Mutating a minibinder against Culicoides CSON011531

The target is the CSON011531 protein from Culicoides, a genus of biting midges, and the sequence used here may be one domain of it. The binding site is mostly helical, with valine and leucine side chains lying among polar and charged ones.

Target sequence: MSFKPDVHELVLAKTVDLVLERIETSCNADPNYQLTSRDLLELHSLLGVVTFRALEILDSSVIRYYTCENRAPIIWVEGIQNKPYLFYAGCNNCPCPSFKFNVKQHKTQFTCKHNLASRVAIALKKELIIEVSLPEYKKFLLQIEQSAEET

Starting minibinder, 90 residues: DEEEEEIEEEIEFLLQFNLLILSLIDVVSEEDLEGVKEVVKEMKDFKKAAKEKNFELKTSDKERFSKLLKYLMKSASPEIRKALFKELNK

Folding the sequences together gives this model.
């Protein structure tokens, strides 16, 4: 399969980045910053209903941001029946069924609620940052690798 | 390279369309009457440039824009609503 860029996906990704960067800049300038109606409308106009689903995650659970020295941070998002979804920060990827089905296979959705929630949390500085040992970090890497193989 | 230039041009049109959406949301949210005139002018300029270059938005993009505009007409202040209606129908 050739990996030619989907122009619509590239432009959408860039536009979402711009919105999130503006939100992050606002939050850096005001630590009490909350999402505004403008922020929500911009995200919804670009991403649709997945925006509301991502906000539900932010309201109901804490997104974890695992760090280990200079290694790539790992996002932990609560899933169904206490099964977490783990993925690298800064990547548009997630092992959840919606990402596999709607994003990868059918391409009807740019991202899933878990990935979007993590990006909004990071922009708002609402992620829980947890430093872990190298053995614990490698345990997370194995979970990410196993999830990729199962899909 | 003509193929690379066509792809870059498509990217530019699509990015401009998304930026127009963001600008429209901004001017309505800030109740910026002069900004409404400017954004609608940019929309008309976009339509002219797109037609000249045979660029066509996907049906889904047209529908997304139409839904946004319908929402903004309902939620905007009376002054902004009047300005939008007036400028769009010029």
């Amino acid at each position: 399969m050739s990996f030619k860029p989907d122009v619509h996906e590239l432009v959408l990704a860039k536009t979402v980045d711009l919105v999130l960067e503006r939100i992050e800049t606002s939050c850096n300038a005001d630590p009490n910053y909350q999402l505004t109606s403008r922020d929500l409308l911009e995200l919804h106009s670009l991403l649709g209903v997945v925006t509301f689903r991502a906000l539900e995650i932010l309201d109901s659970s804490v997104i974890r941001y695992y760090t280990c020295e200079n290694r790539a941070p790992i996002i932990w998002v609560e899933g169904i029946q206490n099964k977490p979804y783990l993925f690298y920060a800064g990547c548009n990827n997630c092992p959840c069924p919606s990402f596999k089905f709607n994003v990868k296979q059918h391409k009807t959705q740019f991202t899933c609620k878990h990935n979007l929630a993590s990006r909004v949390a990071i922009a708002l500085k609402k992620e829980l940052i947890i430093e872990v040992s190298l053995p614990e970090y490698k345990k997370f890497l194995l979970q990410i690798e196993q999830s990729a193989e199962e899909t | 390279d003509e193929e690379e230039e066509e792809i870059e041009e498509e990217i530019e049109f699509l990015l401009q369309f998304n930026l127009l959406i963001l600008s429209l949301i901004d001017v309505v949210s800030e109740e910026d009457l002069e900004g409404v005139k400017e954004v609608v002018k940019e929309m008309k300029d976009f339509k002219k440039a797109a037609k000249e270059k045979n660029f066509e938005l996907k049906t889904s993009d047209k529908e997304r824009f139409s839904k946004l505009l319908k929402y903004l007409m309902k939620s905007a202040s009376p002054e902004i609503r009047k300005a939008l209606f007036k400028e769009l129908n010029k």

In the starting design, the binder's first helix runs from target Val7, His8 and Val11, past target Thr15 and Val19, to target Arg38, Leu41 and Glu42. A binder loop also reaches target His8, and the binder's third helix meets target Leu41 and Ser45. All structures here are computer predictions, and every outcome is calculated from the modelled interface, not measured. Each trial mutates the working design, meaning the best binder so far, and is compared with it.

1. Mutating Lys58 to Arg, in the binder loop, gives a predicted gain. The lysine rests against target His8, and the arginine keeps that contact while adding a hydrogen bond to the same residue. Its broad guanidinium group offers hydrogen bond donors in several directions, which probably makes the histidine easier to engage. Arg58 becomes part of the working design.

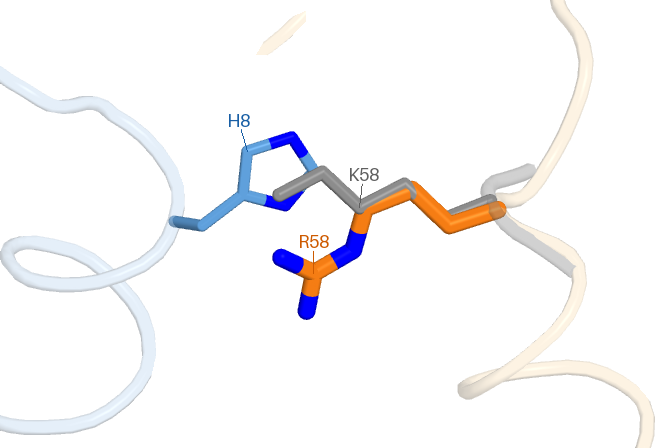
Binder Lys58 to Arg beside target His8, with the old side chain in gray, the new one in orange and the target residue in blue. The close-ups each come from a single predicted structure, whose polar contacts are dashed; the text counts only contacts that most of the models share.

2. Phe65 to Leu, in the binder's third helix, leaves the prediction about level. Neither the aromatic ring nor the smaller aliphatic side chain makes a consistent contact with the target, so the interface has little to gain or lose directly. The working design keeps Phe65.

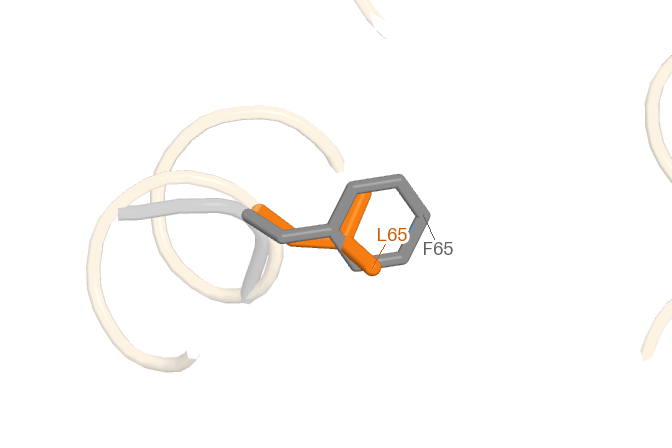
Binder Phe65 to Leu, with no target residue near enough to draw.

3. With Leu14 to Ser, in the first helix, the binder comes out behind in the prediction. Leucine lies against target Val7, His8 and Val11, whereas serine reaches only the last of these. A salt bridge appears between binder Glu10 and target Lys4, but it apparently cannot make up for the lost nonpolar contact. Leu14 stays.

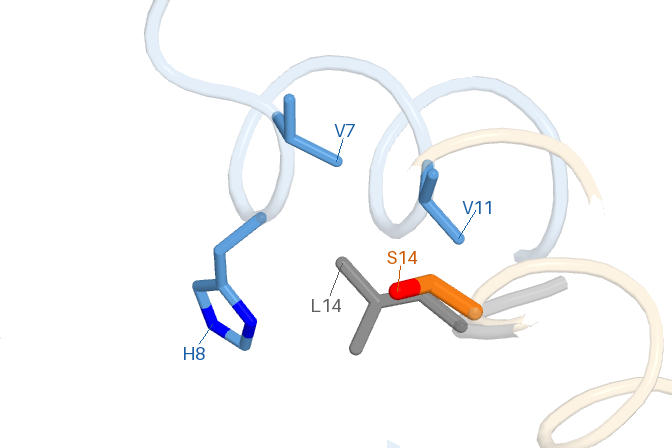
Binder Leu14 to Ser, shown with target Val7, His8 and Val11.

4. The predicted effect of Ser75 to Val, in the binder's third helix, is neutral. This position has no lasting contact with the target before or after the mutation, so the added hydrophobic surface finds no partner across the interface. The mutation is not kept.

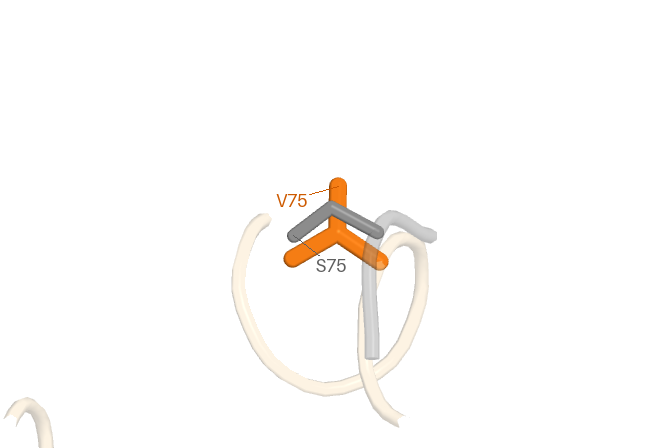
Binder Ser75 to Val, with no target residue within drawing distance.

5. Arg64 to His, also in the binder's third helix, comes out about even in the prediction. Like arginine, histidine forms a hydrogen bond to the backbone of target Ser45, and it adds a further hydrogen bond and close packing with that serine. Meanwhile, binder Leu68 loses its contact with target Leu41. The local gain and the neighboring loss may cancel, and Arg64 remains.

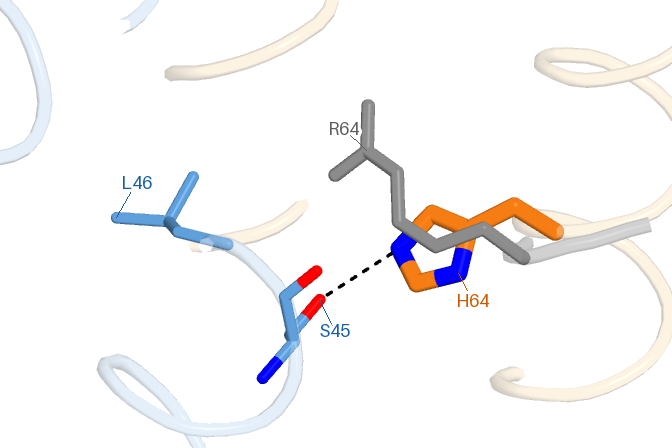
Binder Arg64 to His near target Ser45 and Leu46.

6. Changing Ile7 to Glu, early in the binder's first helix, makes little predicted difference. Isoleucine only grazes target Val7, while glutamate settles against it and forms a salt bridge with target Lys4. Charged pairs at the edge of an interface compete with water, which may explain why the new contacts bring no clear benefit. The working design retains Ile7.

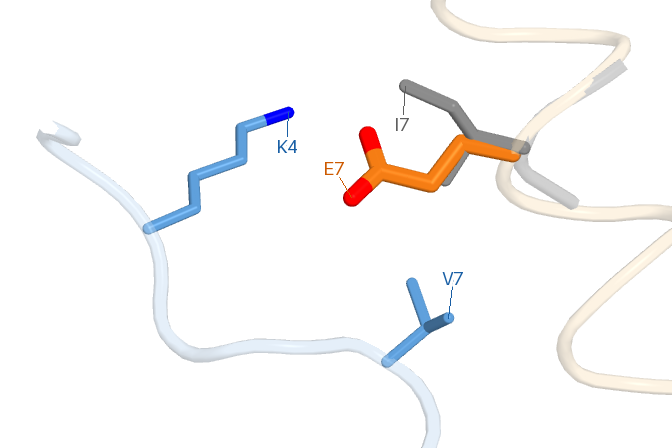
Binder Ile7 to Glu alongside target Lys4 and Val7.

7. After Leu72 to Trp, in the third helix, the binder is about as likely to bind as before, by the model. The large indole ring turns a glancing contact with target Leu41 into a fuller one. The contacts alone do not explain why this brings no gain, and the mutation is set aside.

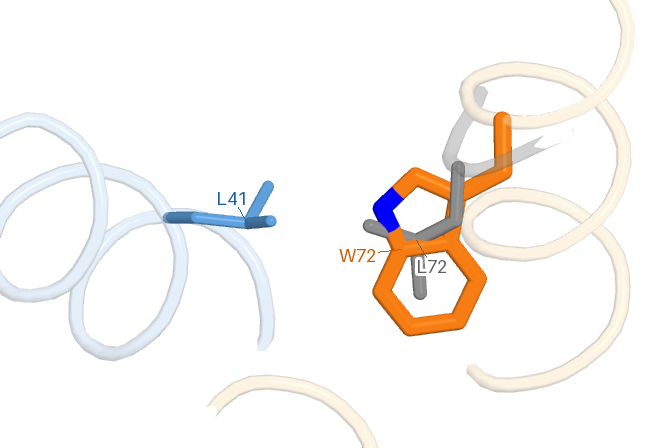
Binder Leu72 to Trp next to target Leu41.

8. Glu6 to Lys, near the start of the binder's first helix, produces no appreciable predicted change. The charge is reversed, but neither side chain holds a contact with the target, which probably accounts for the tolerance. Glu6 is retained.

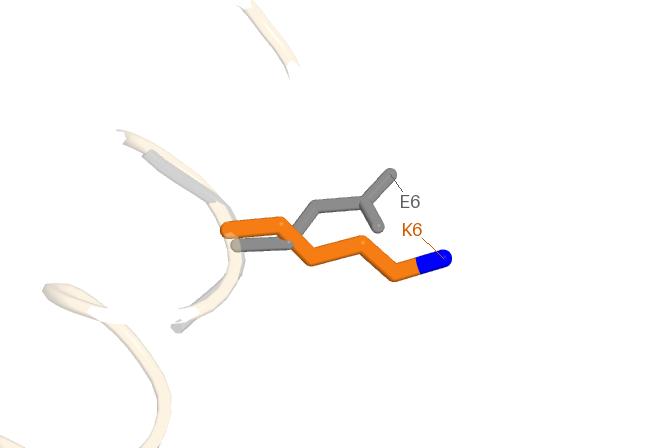
Binder Glu6 to Lys, with no target residue close enough to appear.

9. Leu14 to Met, in the binder's first helix, brings a predicted loss. Methionine is hydrophobic and touches target Val7, His8 and Val11 just as leucine does, so a missing partner cannot be the explanation. The branched leucine may fit this surface more snugly, or the flexible methionine may pay more to be held in place. The working design keeps its leucine.

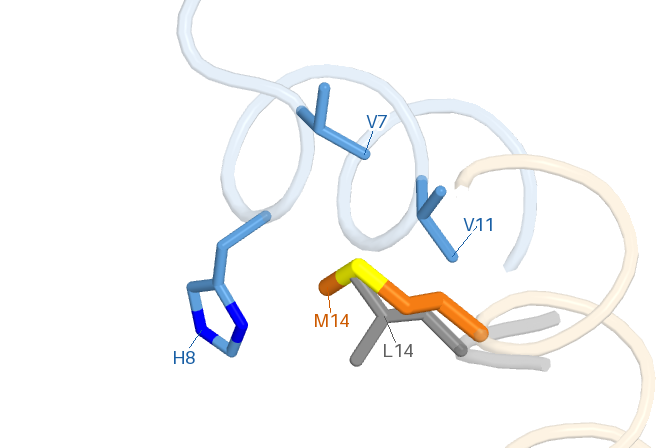
Binder Leu14 to Met against target Val7, His8 and Val11.

10. For Leu14 to Thr, at the same binder position, the predicted effect is negative. Threonine keeps the contact with target Val11 but loses target Val7 and His8, and new packing between binder Arg64 and target Ser45 does not rescue the design. Taken with serine and methionine, this suggests that the position depends on both nonpolar reach and side chain shape. Leu14 again stays.

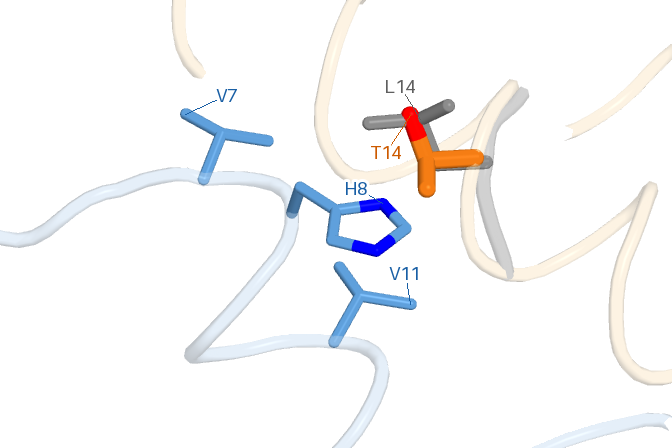
Binder Leu14 to Thr, with target Val7, His8 and Val11 nearby.

11. The design carrying Ile25 to Val, farther along the first helix, is expected to be a weaker binder. Both side chains contact target Arg38, Leu41 and Glu42, but valine is shorter by a methylene group. It probably fills the space among these residues less completely, even though its neighbors are the same. Ile25 is kept.

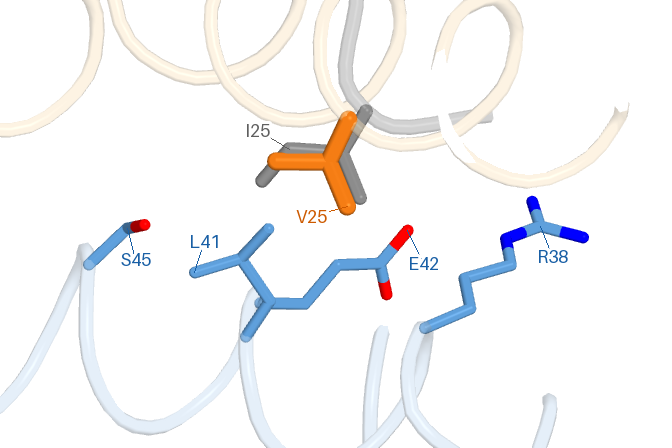
Binder Ile25 to Val among target Arg38, Leu41, Glu42 and Ser45.

12. Leu22 to Asn, in the binder's first helix, causes a large predicted loss. Leucine spans target Thr15, Val19 and Glu42, linking the two helical stretches of the site, while asparagine retains only target Glu42. The side chains are broadly similar in shape, so the likely problem is a polar amide, costly to remove from water, where nonpolar packing is needed. The mutation is discarded.

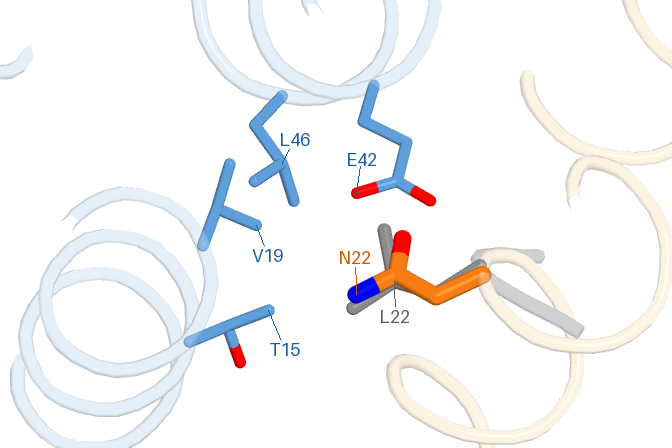
Binder Leu22 to Asn with target Thr15, Val19, Glu42 and Leu46.

13. Leu68 to Lys, in the third helix, makes the design less likely to bind, by the model. Leucine sits against target Leu41, whereas lysine gives up that contact and lies against target Ser45. Trading a hydrophobic pairing for a flexible, charged side chain plausibly causes the loss, in keeping with the trade-off proposed in trial 5. Leu68 remains.

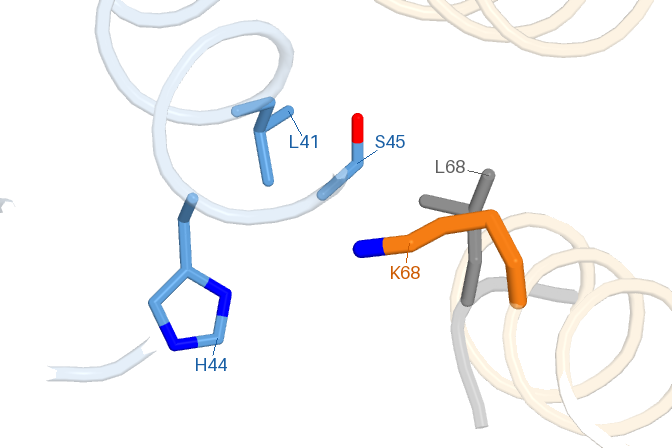
Binder Leu68 to Lys near target Leu41, His44 and Ser45.

14. The prediction is essentially unchanged by Ile21 to Met, in the binder's first helix. Each side chain only brushes target Ser45. Although it directly precedes binder Leu22, the turn of the helix points it in a different direction, where its shape seems to matter less. The working design keeps Ile21.

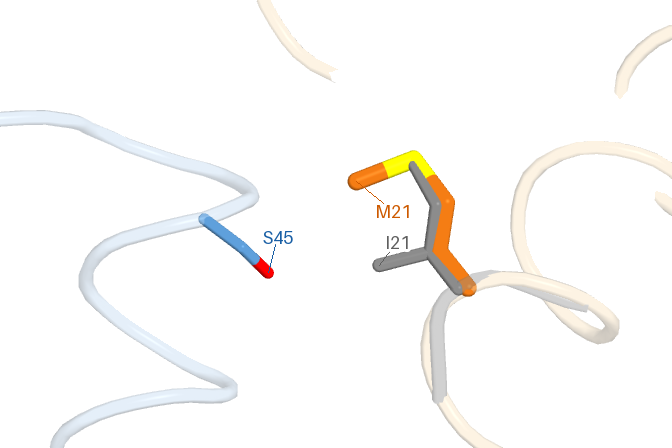
Binder Ile21 to Met beside target Ser45.

15. With Asp26 to Lys, late in the first helix, the binder comes out ahead in the prediction. Aspartate lies against target Arg38 and forms a salt bridge with it. Lysine keeps the packing but cannot make that bridge, and binder Glu30, one helical turn along, now pairs with the arginine instead. A positive charge beside arginine would ordinarily look unfavorable, but removing the aspartate may free target Arg38 to take a better placed partner. Lys26 joins Arg58 in the working design.

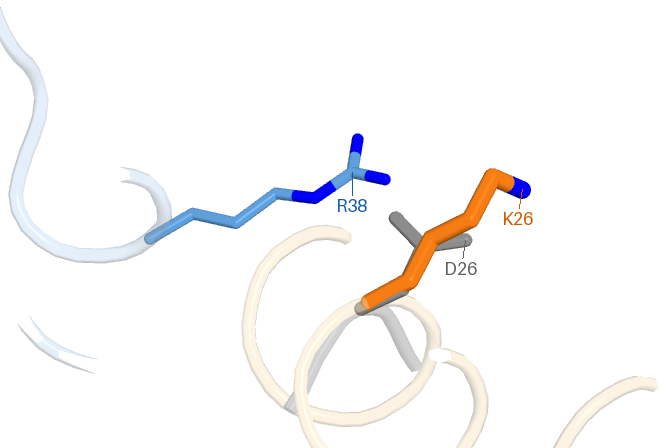
Binder Asp26 to Lys next to target Arg38.

16. Tyr71 to Ile, in the binder's third helix, yields neither a clear predicted gain nor a loss. Tyrosine rests on target Leu41, while isoleucine only skims target Leu41 and His44. The aromatic contact therefore seems to contribute little, but with no improvement the working design retains Tyr71.

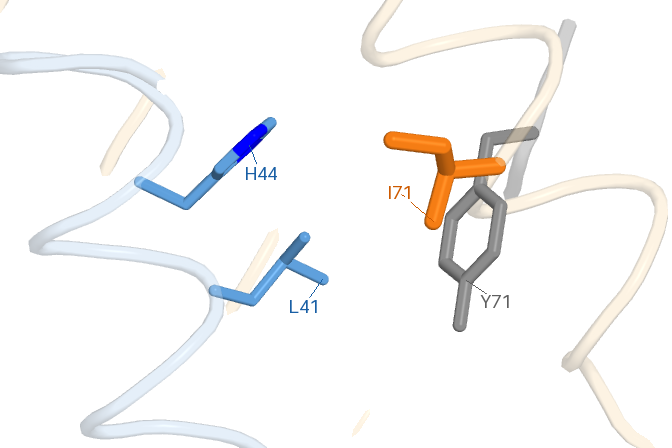
Binder Tyr71 to Ile with target Leu41 and His44.

The best design overall carries Lys58 to Arg and Asp26 to Lys. It comes out far ahead of the starting design in the prediction, and its interface is modelled with confidence.

Final sequence: DEEEEEIEEEIEFLLQFNLLILSLIKVVSEEDLEGVKEVVKEMKDFKKAAKEKNFELRTSDKERFSKLLKYLMKSASPEIRKALFKELNK

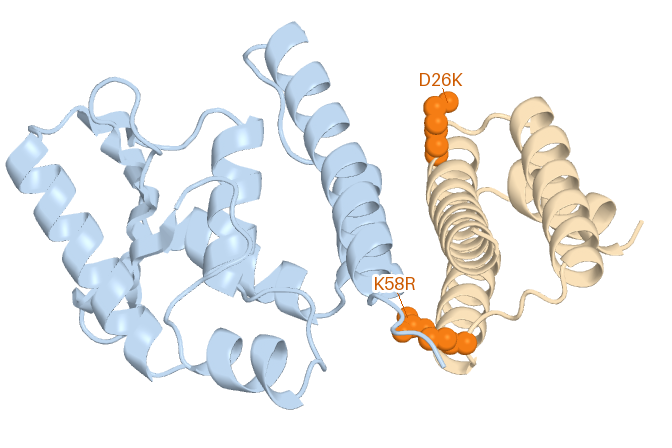
The whole final complex, with the target in pale blue, the binder in pale orange and the mutated binder side chains, Lys26 and Arg58, as orange spheres.

Against this target, the predictions favor a helix that lays closely fitting hydrophobic side chains along the site. Binder Leu14 covers target Val7, His8 and Val11; binder Leu22 spans target Thr15, Val19 and Glu42; and binder Ile25 sits among target Arg38, Leu41 and Glu42. Leu68 supports them from the binder's third helix by meeting target Leu41. Binder Glu10, Ile11, Leu15 and Ser29 also line the interface, and binder Asn18 forms a hydrogen bond to target Thr15, though no trial tests these positions.

Around this core, the model prefers arginine at binder position 58, hydrogen bonded to target His8, and lysine over aspartate at position 26, with binder Glu30 supplying the salt bridge to target Arg38. Either arginine or histidine at binder position 64 can engage the backbone of target Ser45. The substitutions tried at binder positions 6, 7, 21, 65, 71, 72 and 75 make little predicted difference, even when they add contacts. The predictions disfavor polar or charged replacements for the binder's leucines at 14, 68 and especially 22, and they also disfavor conservative changes to the core's shape, such as methionine at 14 or valine at 25.